Client: The target is a DUF4258 domain-containing protein from Actinomycetes.

Target sequence: MPRKITIHGEERLRQRGITREDVESALNRPHRVKPGQLGSKWVYGYDTEGRILKVCISTNDENTVITAARPDSN

Starting nanobody, numbered sequentially along the chain: QVQLVESGGGLVQAGGSLRLSCTASGRTDSSTYFAWFRQAPGKERDRVSAISWIGGLEWYHDSVKGRFTISRDNAKNTVYLQMNSLKPEDTAVYYCAAIQIDGEDYDKQYYYWGQGTQVTVSS

Predicted complex (target, then binder):
Amino acid sequence: MPRKITIHGEERLRQRGITREDVESALNRPHRVKPGQLGSKWVYGYDTEGRILKVCISTNDENTVITAARPDSN
Amino acid sequence: QVQLVESGGGLVQAGGSLRLSCTASGRTDSSTYFAWFRQAPGKERDRVSAISWIGGLEWYHDSVKGRFTISRDNAKNTVYLQMNSLKPEDTAVYYCAAIQIDGEDYDKQYYYWGQGTQVTVSS
Repeated sequence: MPRKITIHGEERLRQRGITREDVESALNRPHRVKPGQLGSKWVYGYDTEGRILKVCISTNDENTVITAARPDSN
Repeated sequence: QVQLVESGGGLVQAGGSLRLSCTASGRTDSSTYFAWFRQAPGKERDRVSAISWIGGLEWYHDSVKGRFTISRDNAKNTVYLQMNSLKPEDTAVYYCAAIQIDGEDYDKQYYYWGQGTQVTVSS
């Protein structure tokens, strides 16, 4: 089931080259969950290419994706 | 830092099996993922499979799903790649990697690589 992504989140995903499929992949099989700020939490999983992706979702509506990023290398 | 030593590569006929091993030493913790990559001559290094340190969450490239299985033995600090139904297209140098997630809010990742082990699949 596709999740809702905020307008801000869609812009960040585009800038970072992260697809909706990458986000769904990470959220469907999460490895770690960590508290975020302002009613959010971070979920860590694998993107579609097996890279580690952290996804920020709303704790009020866990079907809402706020943003996503890959940890910086180096 | 993490040091990795691969073993188990070799020459095998198509349809055969091999098991690769990757033994880790140095600092590993719950924020460390392990992955197998492969690089065929003239091609870029491709991600084959990954496994998280905790929980055993696995990922497989579509080209190996159903044929390859990643696993780990925490007591031996070792990650395995069981490769079944091998094809000539699987011929490559296979690399083990450790990926440590670190830094403030776990926003950094560091890759550590093994030396590679050759897998050759003949028809």

Consultant: All structures and outcomes here are computed predictions, with no experimental test behind them.

Client: What happens with T32Y in the binder's CDR1 loop and G55E in CDR2?

Consultant: That candidate ranks lower than the start, which remains the baseline. Neither Thr32 nor Gly55 has a steady contact to lose, and the candidate cannot be placed reliably on the target, so the contacts do not explain the drop.

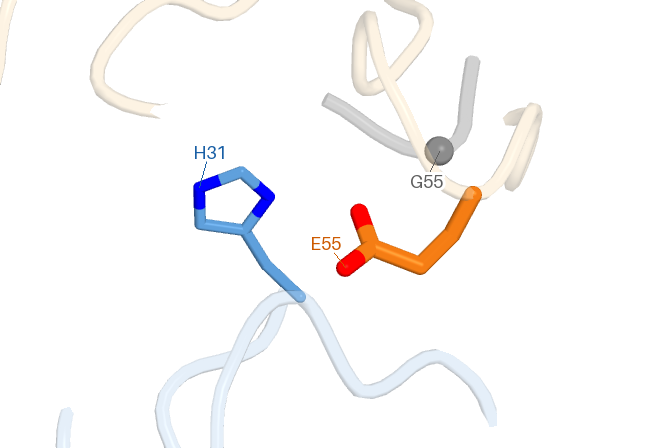
G55E near target His31, with the old side chain gray, the new one orange and target residues blue. Only one of the repeated predictions is pictured each time, with dashes for its possible hydrogen bonds; the text counts only contacts that most of the models share.

Client: How about L57V in CDR2 with D107N in CDR3?

Consultant: Predicted binding is improved, and both swaps enter the baseline. Asn107 keeps the backbone hydrogen bond to target Asp72 and adds a hydrogen bond to target Lys54. Leu57 lies against target Arg29, His31 and Tyr46, with a backbone bond to Tyr46, whereas the shorter valine only grazes that patch. The new bond may outweigh the lost packing, but neither swap is tested alone.

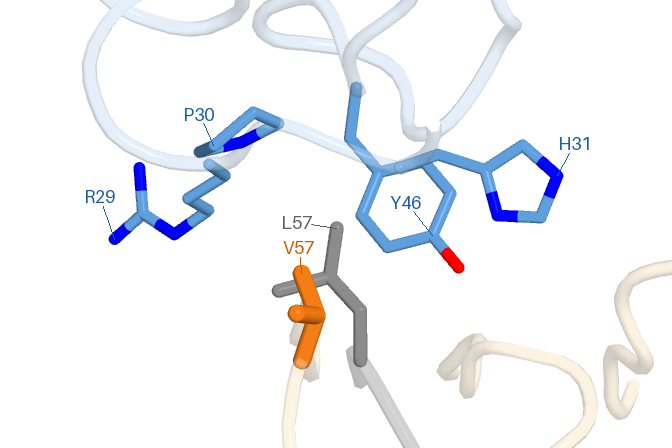
L57V beside target Arg29, Pro30, His31 and Tyr46.

Client: And T32N with Y106E in CDR3?

Consultant: Computed binding goes down sharply. Thr32 has no steady partner, but Tyr106 rests against target Lys34 and Tyr44 and hydrogen-bonds to the lysine. Glutamate could in principle pair with that lysine, yet no dependable binding arrangement emerges.

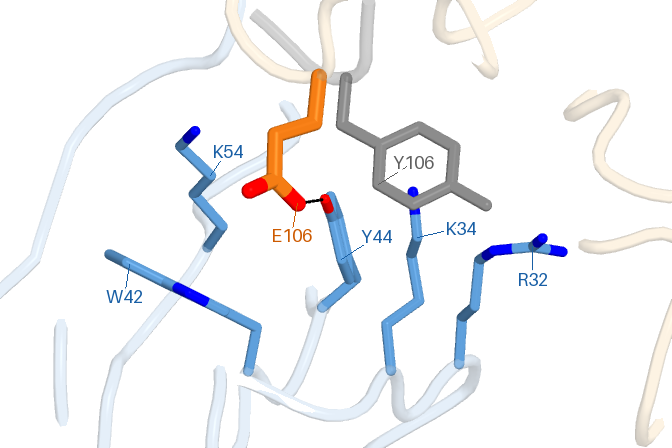
Y106E among target Lys34, Trp42, Tyr44 and Lys54.

Client: What do S30L in CDR1 and K108R in CDR3 do?

Consultant: The candidate is far inferior by the score, and its placement is uncertain. Ser30 only brushes target Arg32, as Lys108 does target Pro71 and Asp72. One swap adds hydrophobic bulk and the other preserves charge, but such faint contacts leave the loss unexplained.

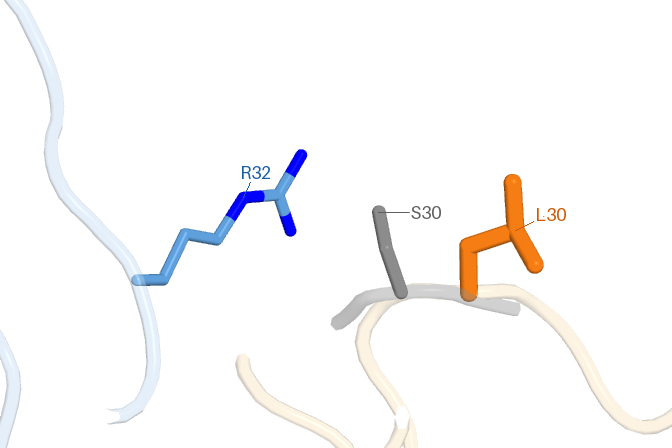
S30L near target Arg32, overlaid on the earlier design's pose.

Client: What about Y106L and Y111R, both in CDR3?

Consultant: They rank much lower, with no trustworthy model of the complex. Leucine cannot make Tyr106's side-chain hydrogen bond to target Lys34, while arginine puts a charge where Tyr111 skims target Ser73 and Asn74. Either swap could be responsible.

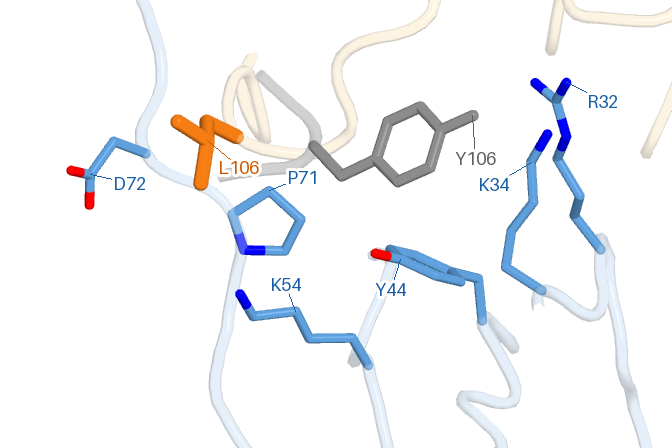
Y106L on the earlier design's pose, with target Lys34, Tyr44 and Lys54.

Client: And Y106F with Y111P at those same positions?

Consultant: Predicted binding is greatly reduced, and the new contacts cannot be assigned. Phenylalanine retains the ring that meets target Lys34 and Tyr44 but lacks the hydroxyl. Proline at 111 restricts the backbone and might distort CDR3, so this does not show that the hydroxyl is needed.

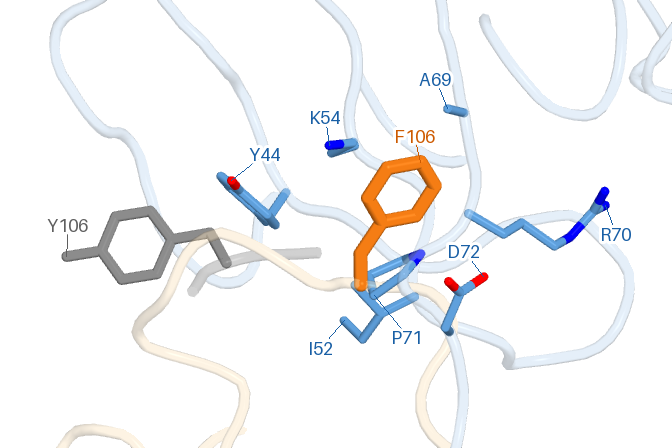
Y106F on the earlier design's pose, near target Tyr44, Lys54 and Pro71.

Client: Suppose T32Y and G55E are combined with Y106G?

Consultant: This candidate ranks higher, and all three swaps carry forward. Tyr32 has no lasting contact, but Glu55 now leans on target His31, and Val57 gains a backbone hydrogen bond to target Tyr46. Gly106 gives up the tyrosine's packing and its bond to target Lys34, only just reaching target Tyr44, Lys54 and Pro71. Glycine's small size and flexibility may let CDR3 settle better. T32Y and G55E lost earlier, but on a different baseline, so Y106G cannot take sole credit.

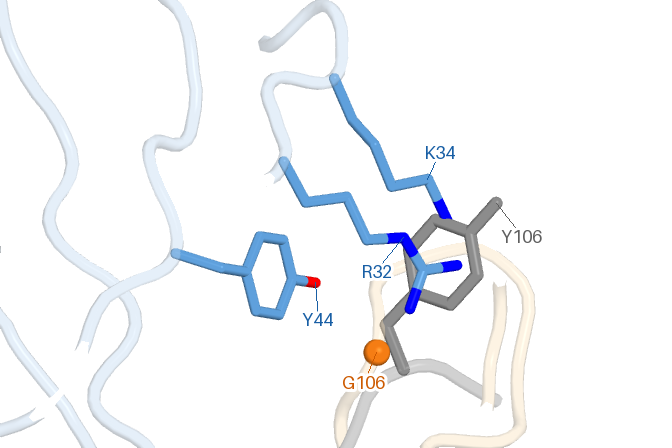
Y106G beside target Arg32, Lys34 and Tyr44.

Client: How do S52T and E58S in CDR2 fare with Y110F in CDR3?

Consultant: Computed binding falls steeply, leaving no convincing placement. In the baseline, Ser52 sits against target His31 and bonds through its backbone to target Tyr46. Glu58's backbone bonds to target Arg29, and Tyr110 meets target Asn74. Threonine's extra methyl could crowd position 52, though the other swaps may contribute.

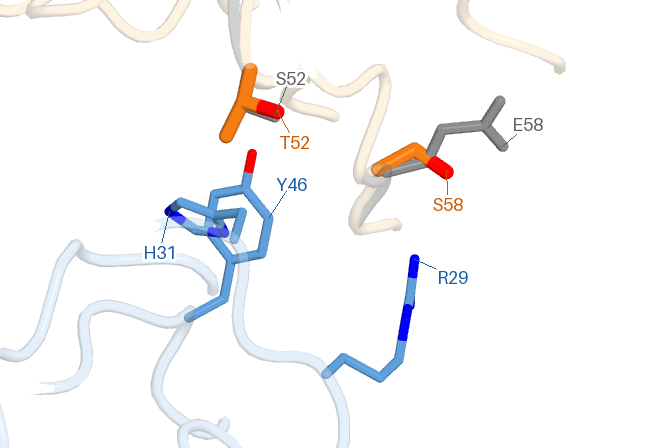
S52T and E58S overlaid on the earlier design's pose, with target Arg29, His31 and Tyr46.

Client: What about E58T with E104R in CDR3?

Consultant: The pair is superior by the score and joins the baseline. Thr58 keeps the backbone bond to target Arg29, and Arg104, like the glutamate, makes only glancing contact with target Lys34. Nearby, Gly103 gains a backbone hydrogen bond to that lysine, while Val57 and Gln109 lose packing against target Tyr46 and Ser73, respectively. A small loop adjustment may explain the gain. Simple charge attraction does not, since the binder becomes more positive beside positive target residues.

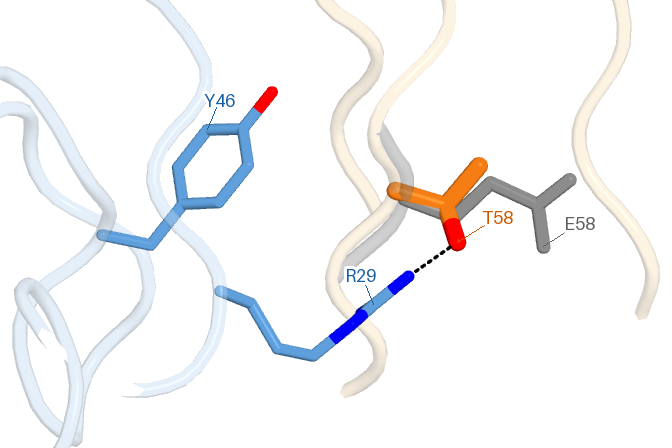
E58T with target Arg29 and Tyr46.

Client: And S31R and Y33F in CDR1, with G103E in CDR3?

Consultant: That candidate ranks far lower. Arg31 turns serine's faint contact with target Arg32 into a backbone hydrogen bond, and Gln109 regains packing against target Ser73. Phe33 keeps the ring contacts with target His31, Tyr46 and Ile52 and adds Arg32, but loses the hydrogen bond to His31. Glu103 loses glycine's backbone bond to target Lys34. Those lost bonds plausibly matter more than the added contacts.

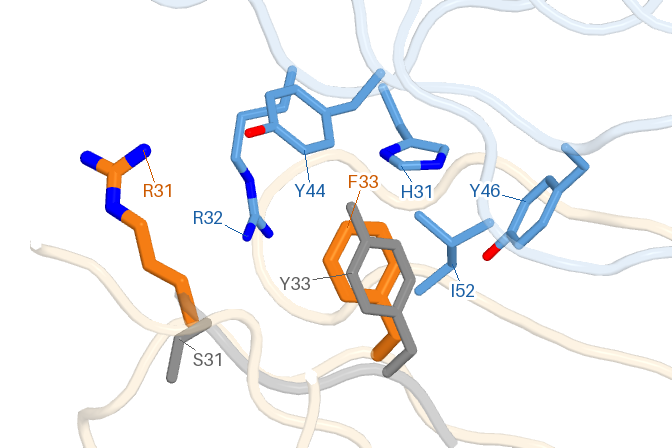
Y33F and S31R among target His31, Arg32, Tyr46 and Ile52.

Client: What comes of A50F and W59I in CDR2?

Consultant: A large drop in predicted binding, with no well-defined complex. Ala50 and Trp59 both press against target Tyr46, and the tryptophan also covers target Glu49 and Gly50. Phenylalanine may be too large for alanine's space, and isoleucine lacks tryptophan's broad, flat surface.

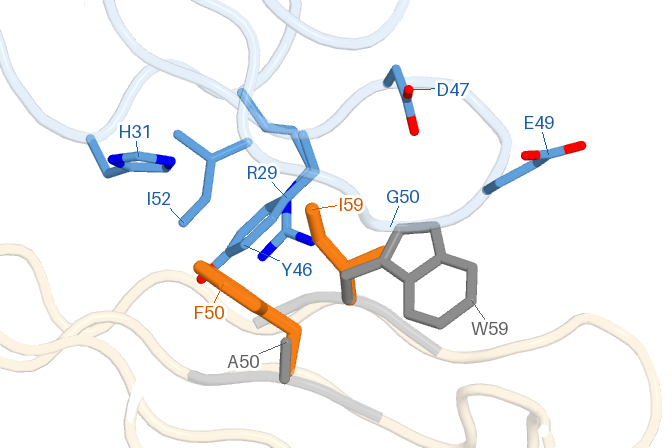
W59I and A50F on the earlier design's pose, near target Tyr46, Glu49 and Gly50.

Client: How about W59Y with Q109M in CDR3?

Consultant: By the score it is much inferior, and its position on the target is unresolved. Tyrosine offers a smaller ring than Trp59 to the patch around target Tyr46. Gln109 hydrogen-bonds to the backbone of target Pro71, which methionine's side chain cannot reproduce. Either loss could matter.

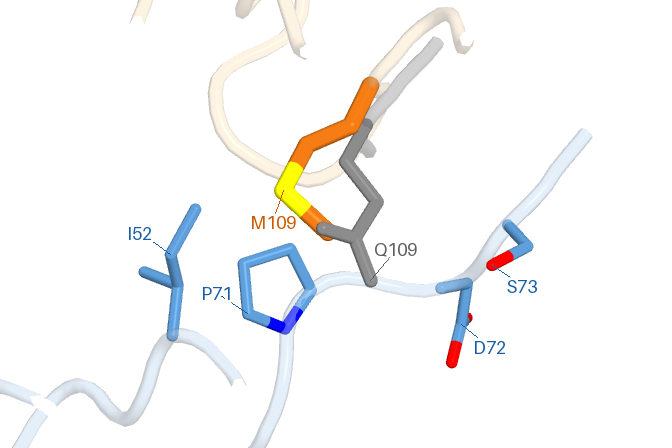
Q109M overlaid on the earlier design's pose, beside target Pro71, Asp72 and Ser73.

Client: What if CDR3 takes I101F and N107F?

Consultant: Computed binding goes down a long way. Phe101 contacts target Ile52 and Pro71, as isoleucine does. Phe107 keeps the backbone bond to target Asp72 but loses asparagine's bond to target Lys54. Elsewhere, Trp59 gains a bond to the backbone of target Asp47, while binder Ser30, Gly103 and Asp105 lose backbone bonds to target Arg32, Lys34 and Lys54. The added bulk seems to disturb polar contacts well beyond the swapped positions.

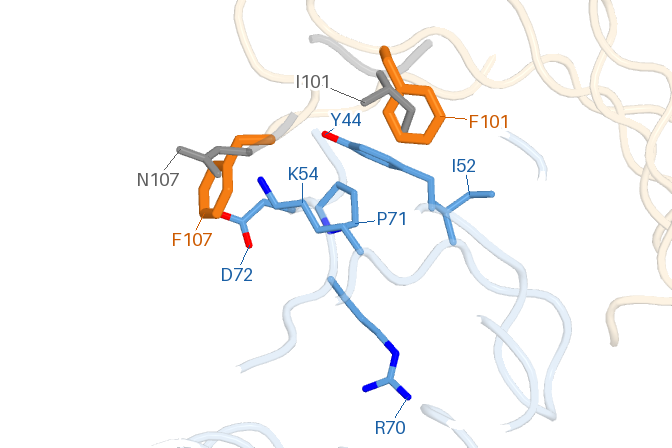
I101F and N107F with target Ile52, Lys54, Pro71 and Asp72.

Client: And G106W with Q109W in the same loop?

Consultant: They rank far below the baseline and yield no reliable geometry. Gly106 has only light contacts, so tryptophan there may crowd or stiffen the loop. At 109, tryptophan removes the amide that bonds to target Pro71 and might also upset the backbone pairing with target Asp72 and Asn74.

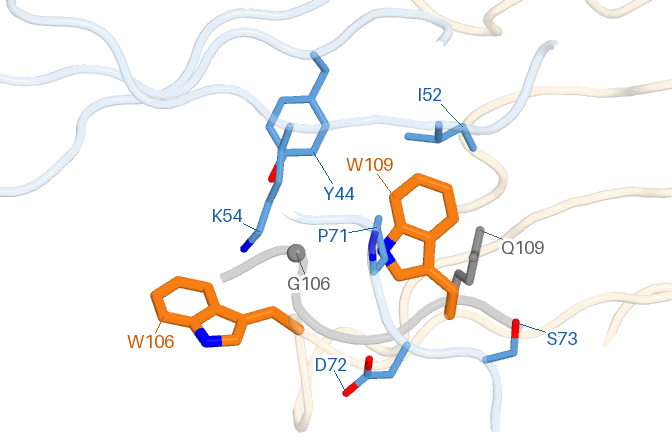
Q109W and G106W on the earlier design's pose, among target Tyr44, Lys54, Pro71 and Asp72.

Client: What is the effect of E55D, V57T and I101T together?

Consultant: Predicted binding is strongly reduced, with no clear way of sitting on the target. In this baseline, Glu55 touches target His31 and forms a salt bridge with target Arg32, which the shorter aspartate may struggle to reach. The threonines add polarity where Val57 meets target Arg29 and His31 and where Ile101 meets target Ile52 and Pro71. These effects cannot be separated.

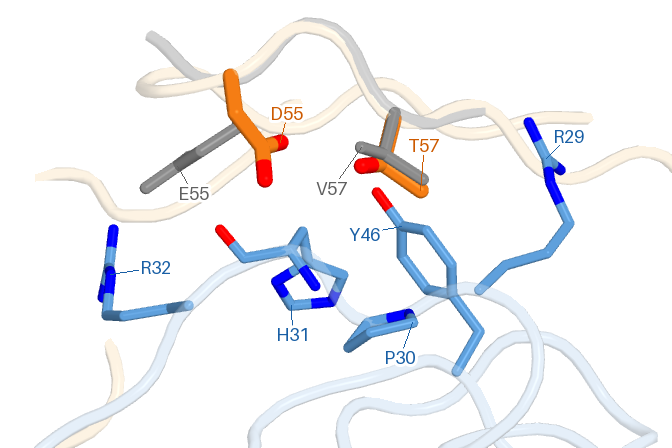
V57T and E55D overlaid on the earlier design's pose, with target Arg29, His31, Arg32 and Tyr46.

Client: How does S52G do with I99L in CDR3?

Consultant: It ranks much lower, and the modelled complex is too uncertain to read. Glycine removes the small side chain beside target His31, while leucine shifts the branch point of Ile99, which rests against target Ile52. With threonine also in a losing candidate, position 52 may need serine's particular size, though neither swap is isolated.

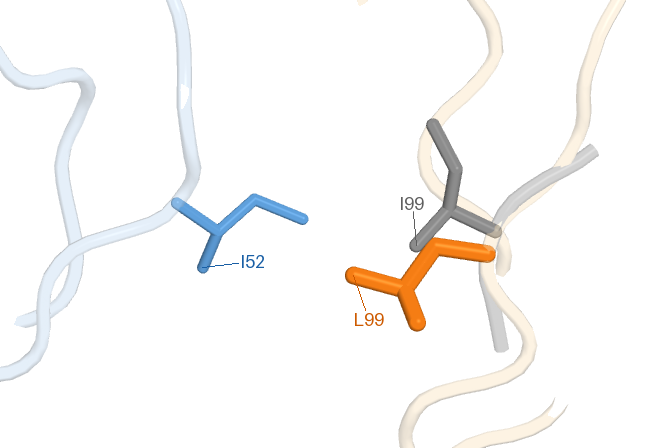
I99L on the earlier design's pose, beside target Ile52.

Client: And S30L, V57I and W59K?

Consultant: Computed binding drops heavily, and no credible arrangement appears. Ser30 now bonds through its backbone to target Arg32, and Val57 fits against target Arg29 and His31, so larger side chains could displace either. Lysine replaces Trp59's ring over target Tyr46 with a flexible, charged chain, probably a poor match despite target Glu49 nearby.

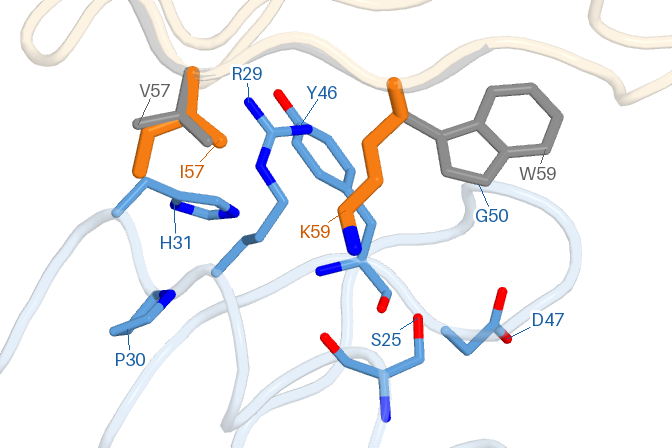
V57I and W59K on the earlier design's pose, near target Arg29, His31, Tyr46 and Gly50.

Client: Which design is best overall?

Consultant: The one carrying T32Y, G55E, L57V, E58T, E104R, Y106G and D107N. It ranks far higher than the start, and its interface is predicted with moderate confidence.

Its sequence: QVQLVESGGGLVQAGGSLRLSCTASGRTDSSYYFAWFRQAPGKERDRVSAISWIEGVTWYHDSVKGRFTISRDNAKNTVYLQMNSLKPEDTAVYYCAAIQIDGRDGNKQYYYWGQGTQVTVSS

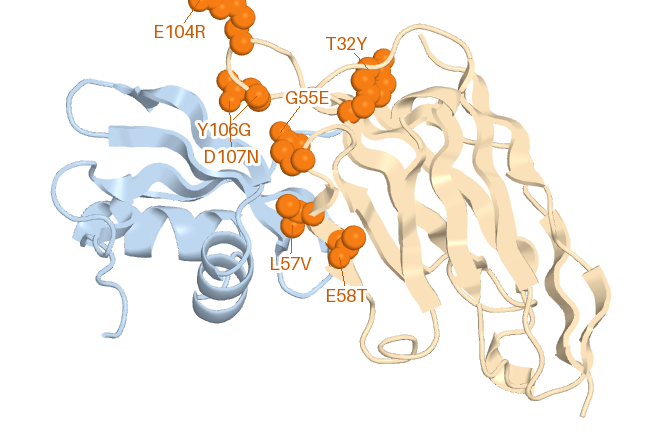
The whole final complex, with the target pale blue, the binder pale orange and side chains that differ from the start as orange spheres.

Client: So what does this target want from a binder?

Consultant: The predictions favor close packing around target His31, Tyr46 and Ile52. The binder supplies it through aromatic Tyr33 and Trp59, small Ala50 and Ser52, and branched, nonpolar Val57, Ile99 and Ile101. Its framework Arg47 extends the interface over target Glu49 to Arg51.

Around that patch, they favor polar side chains with suitable reach: Glu55 for target Arg32, Asn107 for target Lys54, Gln109 for the backbone of target Pro71, and Tyr33's hydroxyl for target His31. The binder's backbone contributes too, at 58 with target Arg29 and along CDR3 with target Lys34, Lys54, Asp72 and Asn74. Glycines at 103 and 106 appear to suit that loop.

They disfavor candidates that put large rings at binder positions 50, 101, 107 or 109, shrink Trp59, resize Ser52 or strip those hydrogen-bonding groups. Because the swaps come in combinations, each single-position preference remains an inference.